# Changing an antibody against an OmpR/PhoB-type domain

The target is an OmpR/PhoB-type domain-containing protein from the Microgenomates group.

Target sequence: MDQQTLLTIGKRLKELEKLFNNLSIADINNQSKLRGKNKILLDHFENNKSKIINKDEIAEIIWDNPDVTDWAINQVISRFRKKLKKLGINPKRLETINNRGYMWN

Starting antibody Fv, with each chain numbered sequentially: VH: QVQLQESGPGLVQPSQSLSITCTVSGFSLYRNSIHWVRQSPGKGLEWLGVIFGDDDTSYNAAFISRLSISKDNSKSQVFFKMNSLQTNDTAIYFCVREGGRDYLFDYWGQGTLVTVSA VL: DVLMTQTPLSLPVSLGDQASISCRSSQTLVDSDGDNTFEWYLQKPGQSPKLLIYKVSNRASGVPDRFSGSGSGTDFTLKISRVEAADLGVYYCFQHHGDQLTFGGGTKLEIK

Predicted starting complex, target first:
Amino acid sequence: MDQQTLLTIGKRLKELEKLFNNLSIADINNQSKLRGKNKILLDHFENNKSKIINKDEIAEIIWDNPDVTDWAINQVISRFRKKLKKLGINPKRLETINNRGYMWN
Amino acid sequence: QVQLQESGPGLVQPSQSLSITCTVSGFSLYRNSIHWVRQSPGKGLEWLGVIFGDDDTSYNAAFISRLSISKDNSKSQVFFKMNSLQTNDTAIYFCVREGGRDYLFDYWGQGTLVTVSA
Amino acid sequence: DVLMTQTPLSLPVSLGDQASISCRSSQTLVDSDGDNTFEWYLQKPGQSPKLLIYKVSNRASGVPDRFSGSGSGTDFTLKISRVEAADLGVYYCFQHHGDQLTFGGGTKLEIK
């Protein structure tokens, strides 16, 4: 199998992964499987794919208060990841970017 | 000025439930999280749980089966309820405001002594 | 759960002495931001605990510079360069690394 065929297969696999992820998110939204702060987080991350969202921004959208402890923000993110896993979404889509915040891919 | 004040029953019999009310002033419960911490001769300070500004809760795993925390934002009150008390639950119970970005606890109530005695 | 082990349990001193209090955690307390989620609290007789030091070495507002915190990894130290009567009480180390928050057992600073 030549190098060009391997690159094409890799590219197509990434395209299929994106389609699957989008269908899973649409199903969650259509069935109202997320509520409250987890819904707010998912919507915000989906609207800002591949952008780093810092902790102040998360504190503002969840509590309307940028002066929330890092511990509180970490707990919200931890519970959000647990909820995604229960819904069959890979929680590693939400990547922690050390010293900067979080990125949704 | 930020204040927290606990009001509890003082004396409780074994196997009964404990209810404590924390009344706060100088800040909004909508925007602030309240923790519960107790202090006993046997174990010193123990974190028990938290209610966040958005009403979510988290509990110390050792207490989760018998503890619930709730609040009424409009009354500036946080409610602590613990079931199935035993004598080793004798402690001073504090409500504590979660602090700013850098540290977890900034303001503590004065504490209320709860004695569990047969 | 993260175990926090303080030594000594009691520390008798004379006024003006240097005092040193140790705390050891059962695991690292550094979070994904590189911040050490470690604090010292002082509880004076008849009072509620008050924050003394946060992030290992930062003094809380109003804390005199004779208090210093240091440490890394799992070993942490609080030093008081010249003990005053106002420093008497119980010192607690505290961690908030994960979702289970724990205090050390406490160190009572008392005048001999």
């Amino acid at each position: 199998m030549d190098q060009q065929t391997l690159l094409t297969i890799g590219k197509r696999l990434k395209e299929l992964e994106k389609l699957f992820n989008n269908l899973s998110i649409a199903d969650i939204n259509n069935q109202s499987k997320l509520r409250g702060k987890n819904k707010i987080l998912l919507d915000h991350f989906e609207n800002n794919k591949s952008k780093i969202i810092n902790k102040d921004e998360i504190a503002e959208i969840i509590w309307d208060n940028p002066d929330v402890t890092d511990w509180a923000i970490n707990q919200v993110i931890s519970r959000f990841r647990k909820k995604l896993k229960k819904l069959g979404i890979n929680p590693k889509r939400l990547e922690t970017i050390n010293n900067r915040g979080y990125m949704w891919n | 000025q930020v204040q927290l004040q606990e009001s509890g029953p003082g004396l409780v019999q074994p196997s009964q439930s404990l209810s404590i009310t924390c009344t706060v002033s100088g800040f909004s419960l909508y925007r602030n999280s309240i923790h519960w911490v107790r202090q006993s001769p046997g174990k010193g300070l123990e974190w028990l749980g938290v209610i966040f500004g958005d009403d979510d809760t988290s509990y110390n795993a050792a207490f989760i089966s018998r503890l619930s925390i709730s609040k009424d934002n409009s009354k500036s009150q946080v409610f602590f309820k613990m079931n199935s008390l035993q004598t080793n639950d004798t402690a001073i119970y504090f409500c504590v405001r979660e602090g700013g970005r850098d540290y977890l606890f900034d303001y503590w109530g004065q504490g209320t002594l709860v004695t569990v005695s047969a | 759960d993260v175990l926090m082990t303080q030594t000594p349990l009691s520390l008798p001193v004379s006024l003006g002495d240097q005092a040193s209090i140790s705390c050891r955690s059962s695991q690292t307390l550094v979070d994904s931001d590189g911040d050490n989620t470690f604090e010292w609290y002082l509880q004076k007789p008849g009072q509620s605990p008050k924050l003394l030091i946060y992030k290992v070495s930062n003094r809380a507002s109003g804390v005199p510079d004779r208090f210093s915190g240091s440490g890394s990894g799992t070993d942490f130290t609080l030093k008081i360069s010249r003990v005053e009567a106002a420093d008497l009480g119980v010192y607690y180390c505290f961690q908030h690394h994960g979702d289970q928050l724990t205090f050390g057992g406490g160190t009572k600073l008392e005048i001999k």

All structures and binding effects here are inferred by computation rather than measured.

## 1. Heavy L104E

Heavy L104 rests against target T69 and W71. Would you expect L104E to destabilise the complex?

Result: Yes, the complex is likely destabilised, so the starting design remains the current lead. No reliable binding mode emerges. A carboxylate probably suits the tryptophan ring less well than leucine does.

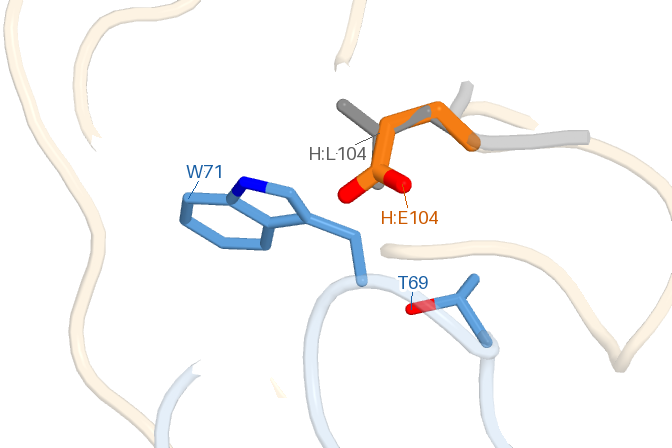
Heavy L104E near target T69 and W71, with the old side chain gray, the new one orange and target residues blue. In every panel, a dashed line is a polar contact in that particular model; the text follows the consensus of the predictions, so the two can differ.

## 2. Heavy F52P + heavy L104M + light S32D

Heavy F52 lies against target W71, A72 and Q75, and heavy L104 against T69 and W71. Light S32 grazes target T96, N98 and N99. Would this mutant hurt the binder's grip?

Result: Yes, it is predicted to weaken binding. Its placement is uncertain. Losing the aromatic ring may contribute, though no change is isolated.

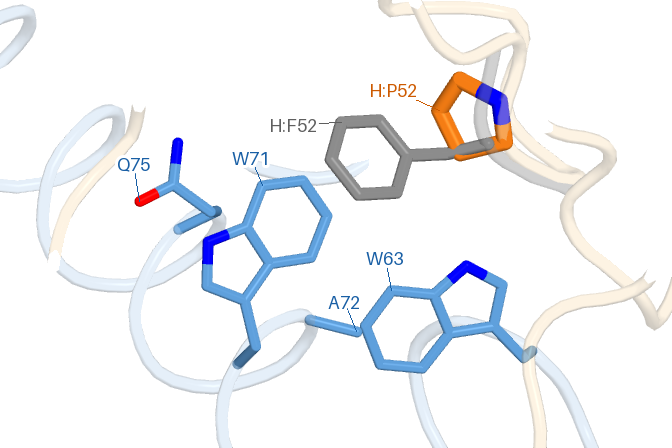
Heavy F52P with target W63, W71, A72 and Q75.

## 3. Heavy F52L + heavy L104I

Both original residues touch target W71. Does this mutant hold on more tightly?

Result: Seemingly not; its predicted grip loosens. Heavy I104 keeps leucine's contacts, while heavy L52 only brushes target K37. Lost aromatic packing is a plausible cause.

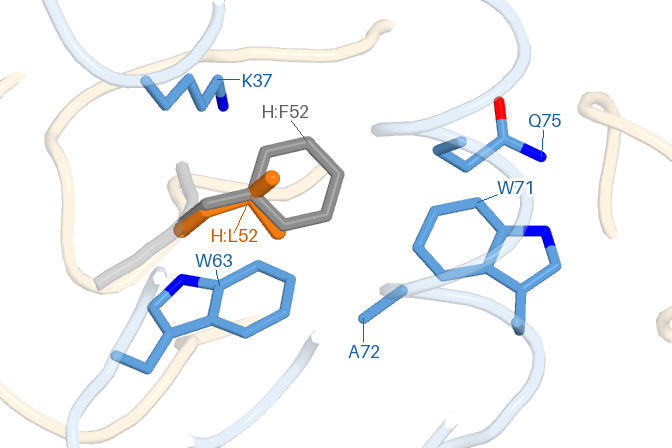
Heavy F52L with target K37, W71, A72 and Q75.

## 4. Heavy R31L + heavy F52Y + heavy E98N + light H96G

Heavy R31 bonds with target D64 and N65, and heavy E98 with target T69. Heavy F52 leans on target W71, which light H96 grazes. Verdict on these changes?

Result: Strongly detrimental in the prediction. The mutant cannot be placed reliably, perhaps because polar anchors are removed together.

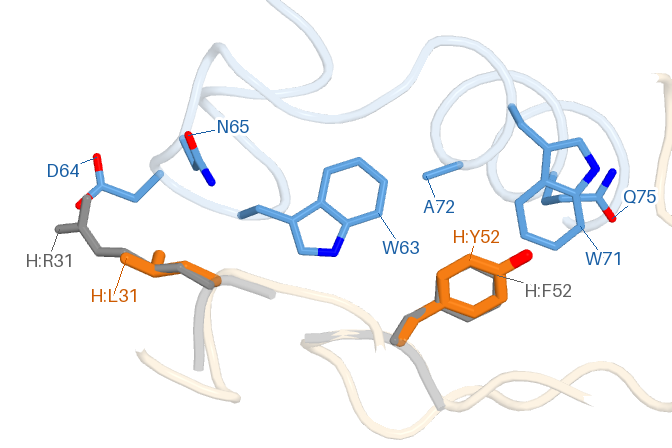
Heavy R31L + heavy F52Y, overlaid on the earlier pose, with target D64, N65 and W71.

## 5. Heavy R101I + light H96Y + light L101V

Heavy R101 forms salt bridges with target D56 and D70. Light L101 and, faintly, light H96 touch target W71. Which direction does binding move?

Result: Downward, as modelled, with no dependable placement. Isoleucine cannot pair with the target's acids, which may contribute.

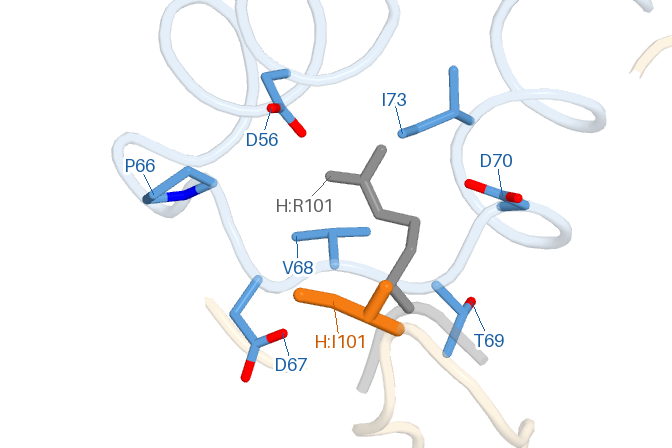
Heavy R101I, overlaid on the earlier pose, with target D56, P66, V68 and D70.

## 6. Heavy D54E + heavy G100R + light V30L + light T37K

Heavy D54 skims target K37, I62 and W63, and heavy G100 skims D67 and T69. Neither light residue makes steady contact. Would you expect these changes to destabilise the complex?

Result: No, it is likely stabilised, and this mutant becomes the current lead. Heavy E54 pairs with target K37 and hydrogen-bonds to W63, heavy R100 meets target D67, and light K37 forms a salt bridge with target D70. Light L30 remains unengaged. Longer reach and complementary charge probably help, but the credit cannot be divided.

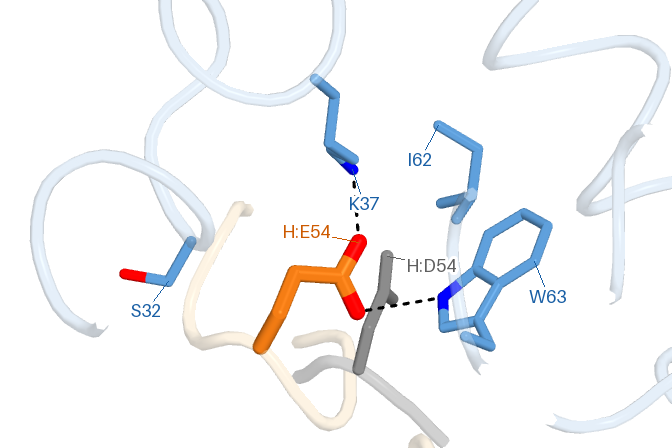
Heavy D54E with target K37, I62 and W63.

## 7. Heavy Y103H

Heavy Y103 hardly reaches target T69. Would Y103H hurt the binder's grip?

Result: No, predicted binding holds about steady, and the change is not kept. Histidine is equally peripheral, which may explain the indifference.

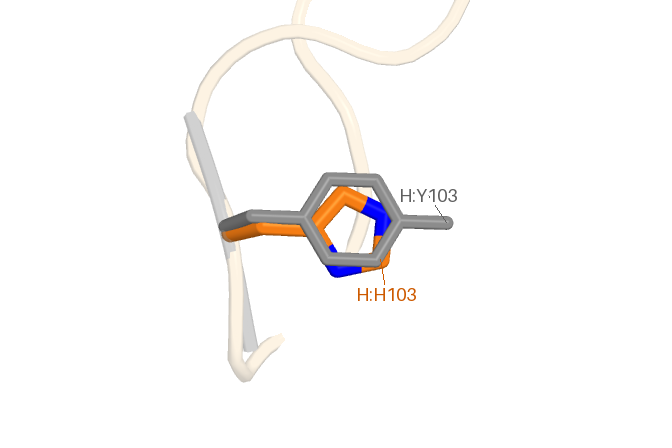
Heavy Y103H, with no target residue close enough to draw.

## 8. Heavy E54Y + light H96V

Heavy E54 bonds with target K37 and W63, while light H96 grazes target W71. Does this mutant hold on more tightly?

Result: Seemingly not; its predicted grip loosens greatly. No clear binding mode emerges, possibly because glutamate's charge is lost, although the light change could also matter.

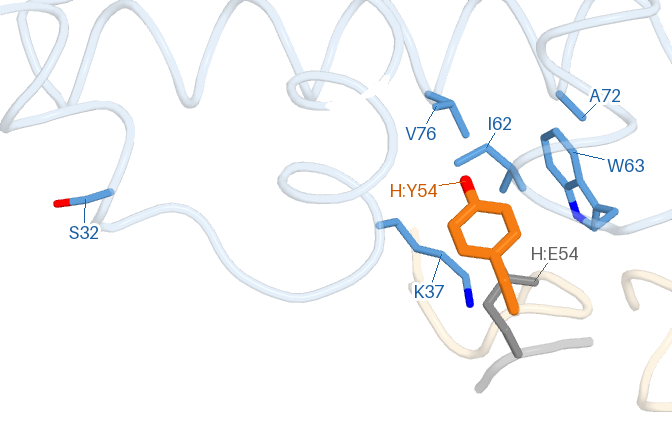
Heavy E54Y with target K37, I62 and W63.

## 9. Light K37R

Light K37 pairs with target D70, near the positive target K55. Verdict on K37R?

Result: Predicted to be detrimental. Arginine keeps that salt bridge, but light D33 loses its own with target K55. The bulkier group may disturb neighbouring charge pairs.

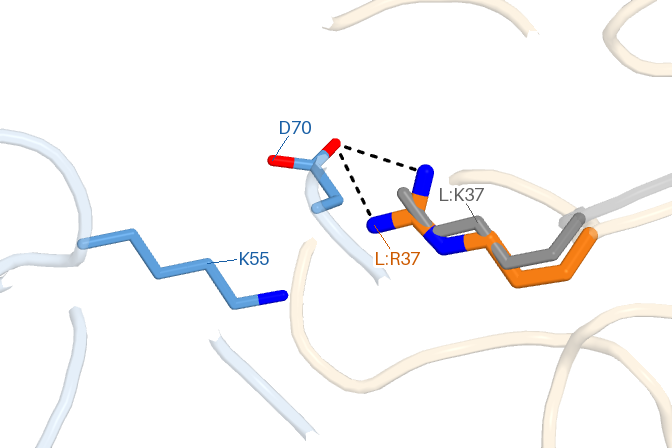
Light K37R with target K55 and D70.

## 10. Light K37Y + light D99S

Light K37 pairs with target D70, and light D99 bonds with target Q75 and K82. Which direction does binding move?

Result: Sharply downward in the model. Light Y37 hydrogen-bonds to target K55 and D70, and light S99 only brushes target W71 and Q75. Both positions lose their salt bridges, and a new one between light K55 and target D70 apparently cannot compensate.

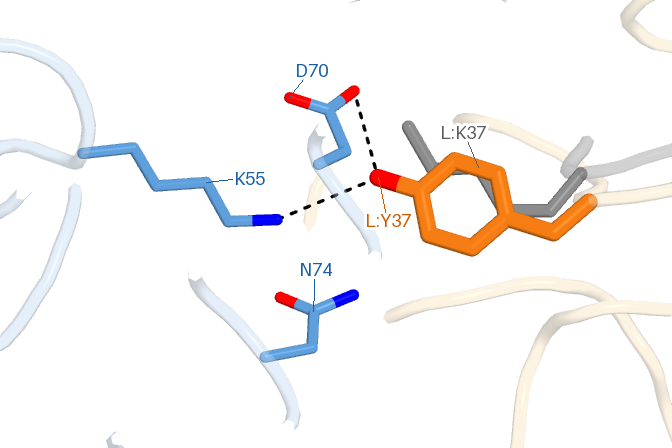
Light K37Y with target K55, D70 and N74.

## 11. Heavy R31F + heavy D56Y + heavy R101N + light S32E

Heavy R31 now only skims target W63 to N65. Heavy D56 pairs with target K37 and R79, and heavy R101 with target D56. Light S32 shares a backbone hydrogen bond with target N99. Would you expect these changes to destabilise the complex?

Result: Yes, it is likely destabilised severely. Placement is unreliable, so lost charge pairing is only a possible cause.

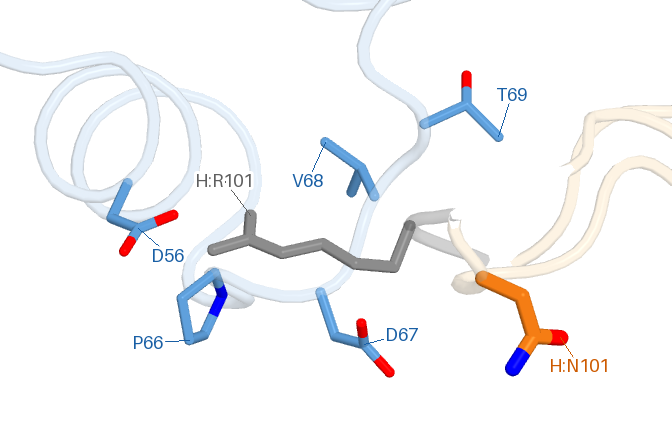
Heavy R101N, overlaid on the earlier pose, with target D56, P66 and V68.

## 12. Heavy D56Y + light D33E

Heavy D56 forms salt bridges with target K37 and R79, and light D33 with target K55. Would this mutant hurt the binder's grip?

Result: No, it is predicted to improve it, and becomes the current lead. Heavy Y56 lies against target R79. Light E33 keeps its salt bridge while reaching target N98 and hydrogen-bonding to the N99 backbone, plausibly thanks to its extra length. Either change could be responsible for the gain.

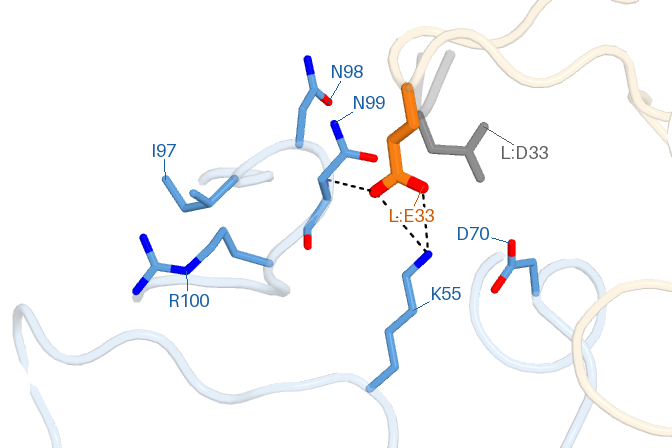
Light D33E, with the old binder overlaid on the new pose, beside target K55, N98 and N99.

## 13. Heavy Y56A

Heavy Y56 rests on target R79. Does the Y56A mutant hold on more tightly?

Result: Seemingly yes, by prediction, making it the current lead. Alanine still touches target R79, and heavy F52 now joins it. The small side chain may let its neighbours settle closer.

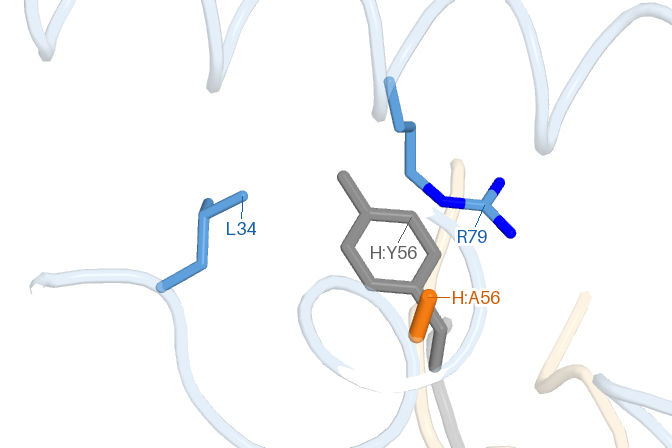
Heavy Y56A with target L34 and R79.

## 14. Heavy S58W + heavy R100P + light S32W + light L101V

Heavy S58 grazes target Q75, and heavy R100 pairs with target D67. Light S32 hydrogen-bonds to target N98, and light L101 touches target W71. Verdict on these changes?

Result: Highly detrimental, as computed. Heavy W58 and light V101 contact target W71, and light W32 contacts target N98, but the salt bridge and hydrogen bond are gone. Added bulk apparently cannot replace them, and proline may distort the heavy loop.

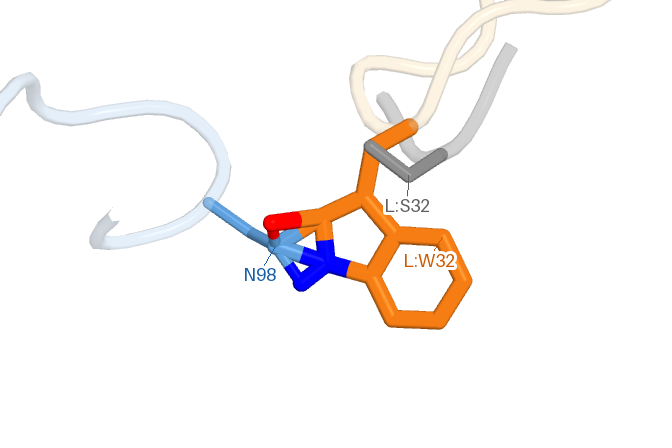
Light S32W with target N98.

## 15. Heavy H35N + heavy G53K + heavy E54Y

Heavy H35 flanks target W71, heavy G53 skims target W63, and heavy E54 now bonds with target W63 and R79. Which direction does binding move?

Result: Steeply downward in the prediction, with no trustworthy placement. Removing an acid and adding lysine near target R79 may spoil the charge match.

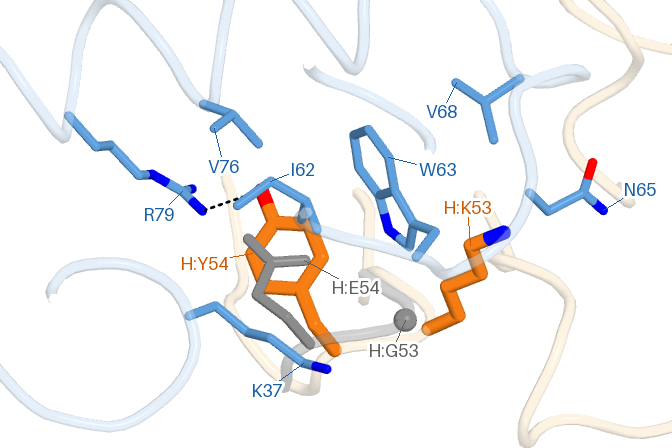
Heavy E54Y + heavy G53K with target K37, I62, W63 and R79.

## 16. Light E33D

Light E33 bonds with target K55 and the N99 backbone. Would you expect E33D to destabilise the complex?

Result: Yes, it is likely destabilised greatly. Aspartate keeps the salt bridge but loses target N99, and heavy R31 loses its bonds to target D64 and N65. This lone reversal suggests that length matters here beyond charge.

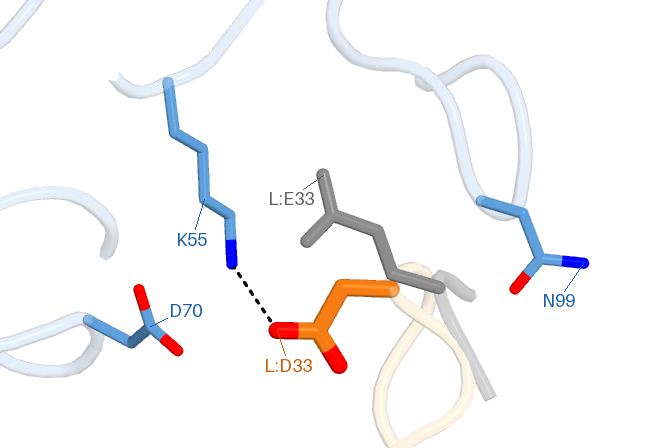
Light E33D, with the old binder overlaid on the new pose, beside target K55, D70 and N99.

## 17. Heavy G99N + light L101F

Heavy G99 skims target D67 to T69, and light L101 sits against target W71. Would this mutant hurt the binder's grip?

Result: Yes, predicted binding weakens sharply. No reliable arrangement is found; either larger side chain might crowd the interface.

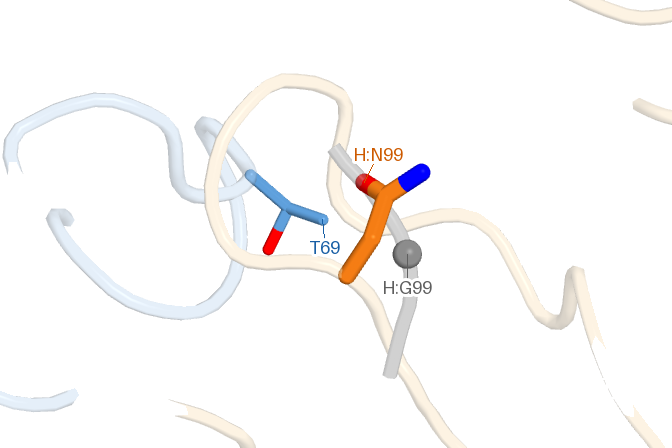
Heavy G99N, overlaid on the earlier pose, with target T69.

## 18. Heavy Y30S + heavy Y103V + light D99S

Heavy Y30 grazes target W63 and D64, heavy Y103 grazes target T69, and light D99 hydrogen-bonds to target Q75. Does this mutant hold on more tightly?

Result: Seemingly yes, as modelled, and it becomes the current lead. The new residues make only faint contact, and heavy D102 now sits near the like-charged target D70. The contacts do not explain the gain.

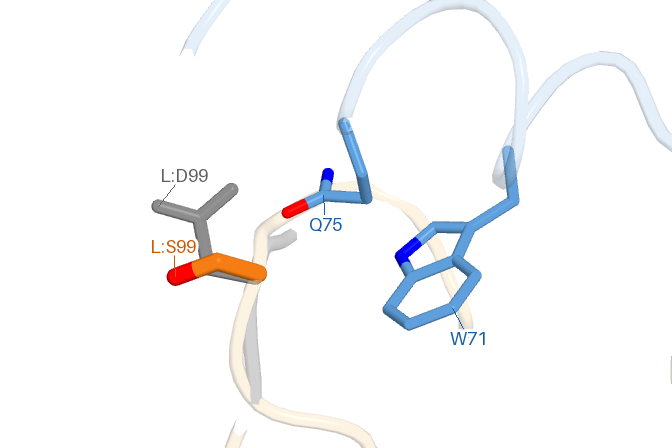
Light D99S with target W71 and Q75.

## What does this target want from a binder?

Mutant 18 is the best overall, combining the changes kept from mutants 6, 12, 13 and 18. It is predicted to bind far better than the start, with a confidently modelled interface.

Final sequence: VH: QVQLQESGPGLVQPSQSLSITCTVSGFSLSRNSIHWVRQSPGKGLEWLGVIFGEDATSYNAAFISRLSISKDNSKSQVFFKMNSLQTNDTAIYFCVREGRRDVLFDYWGQGTLVTVSA VL: DVLMTQTPLSLPVSLGDQASISCRSSQTLLDSEGDNKFEWYLQKPGQSPKLLIYKVSNRASGVPDRFSGSGSGTDFTLKISRVEAADLGVYYCFQHHGSQLTFGGGTKLEIK

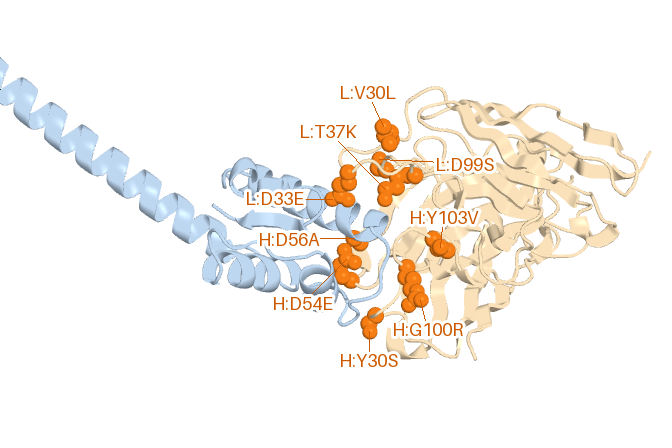
The final complex, with the target pale blue, the binder pale orange and side chains that differ from the start as orange spheres.

The predictions favor a snug, largely nonpolar pocket for target W71, built from heavy H35, V50, F52 and L104 and light L101. Every mutant that alters these residues fares worse, although most carry other changes too.

Around the pocket, they favor complementary charges with enough reach. Heavy E54 meets target W63 and R79, heavy R100 and R101 meet target D67, and light K37 meets target D70. The clearest case is light E33, which spans target K55 and N99. Hydrogen bonds from heavy R31, heavy E98 and light S32 complete the rim, and alanine is preferred over tyrosine at heavy 56.

The predictions argue against an acid at heavy 104, a shorter acid at light 33 and arginine at light 37. Less directly, they discourage trading the bonding side chains at heavy 54, light 32 or light 37 for aromatic bulk.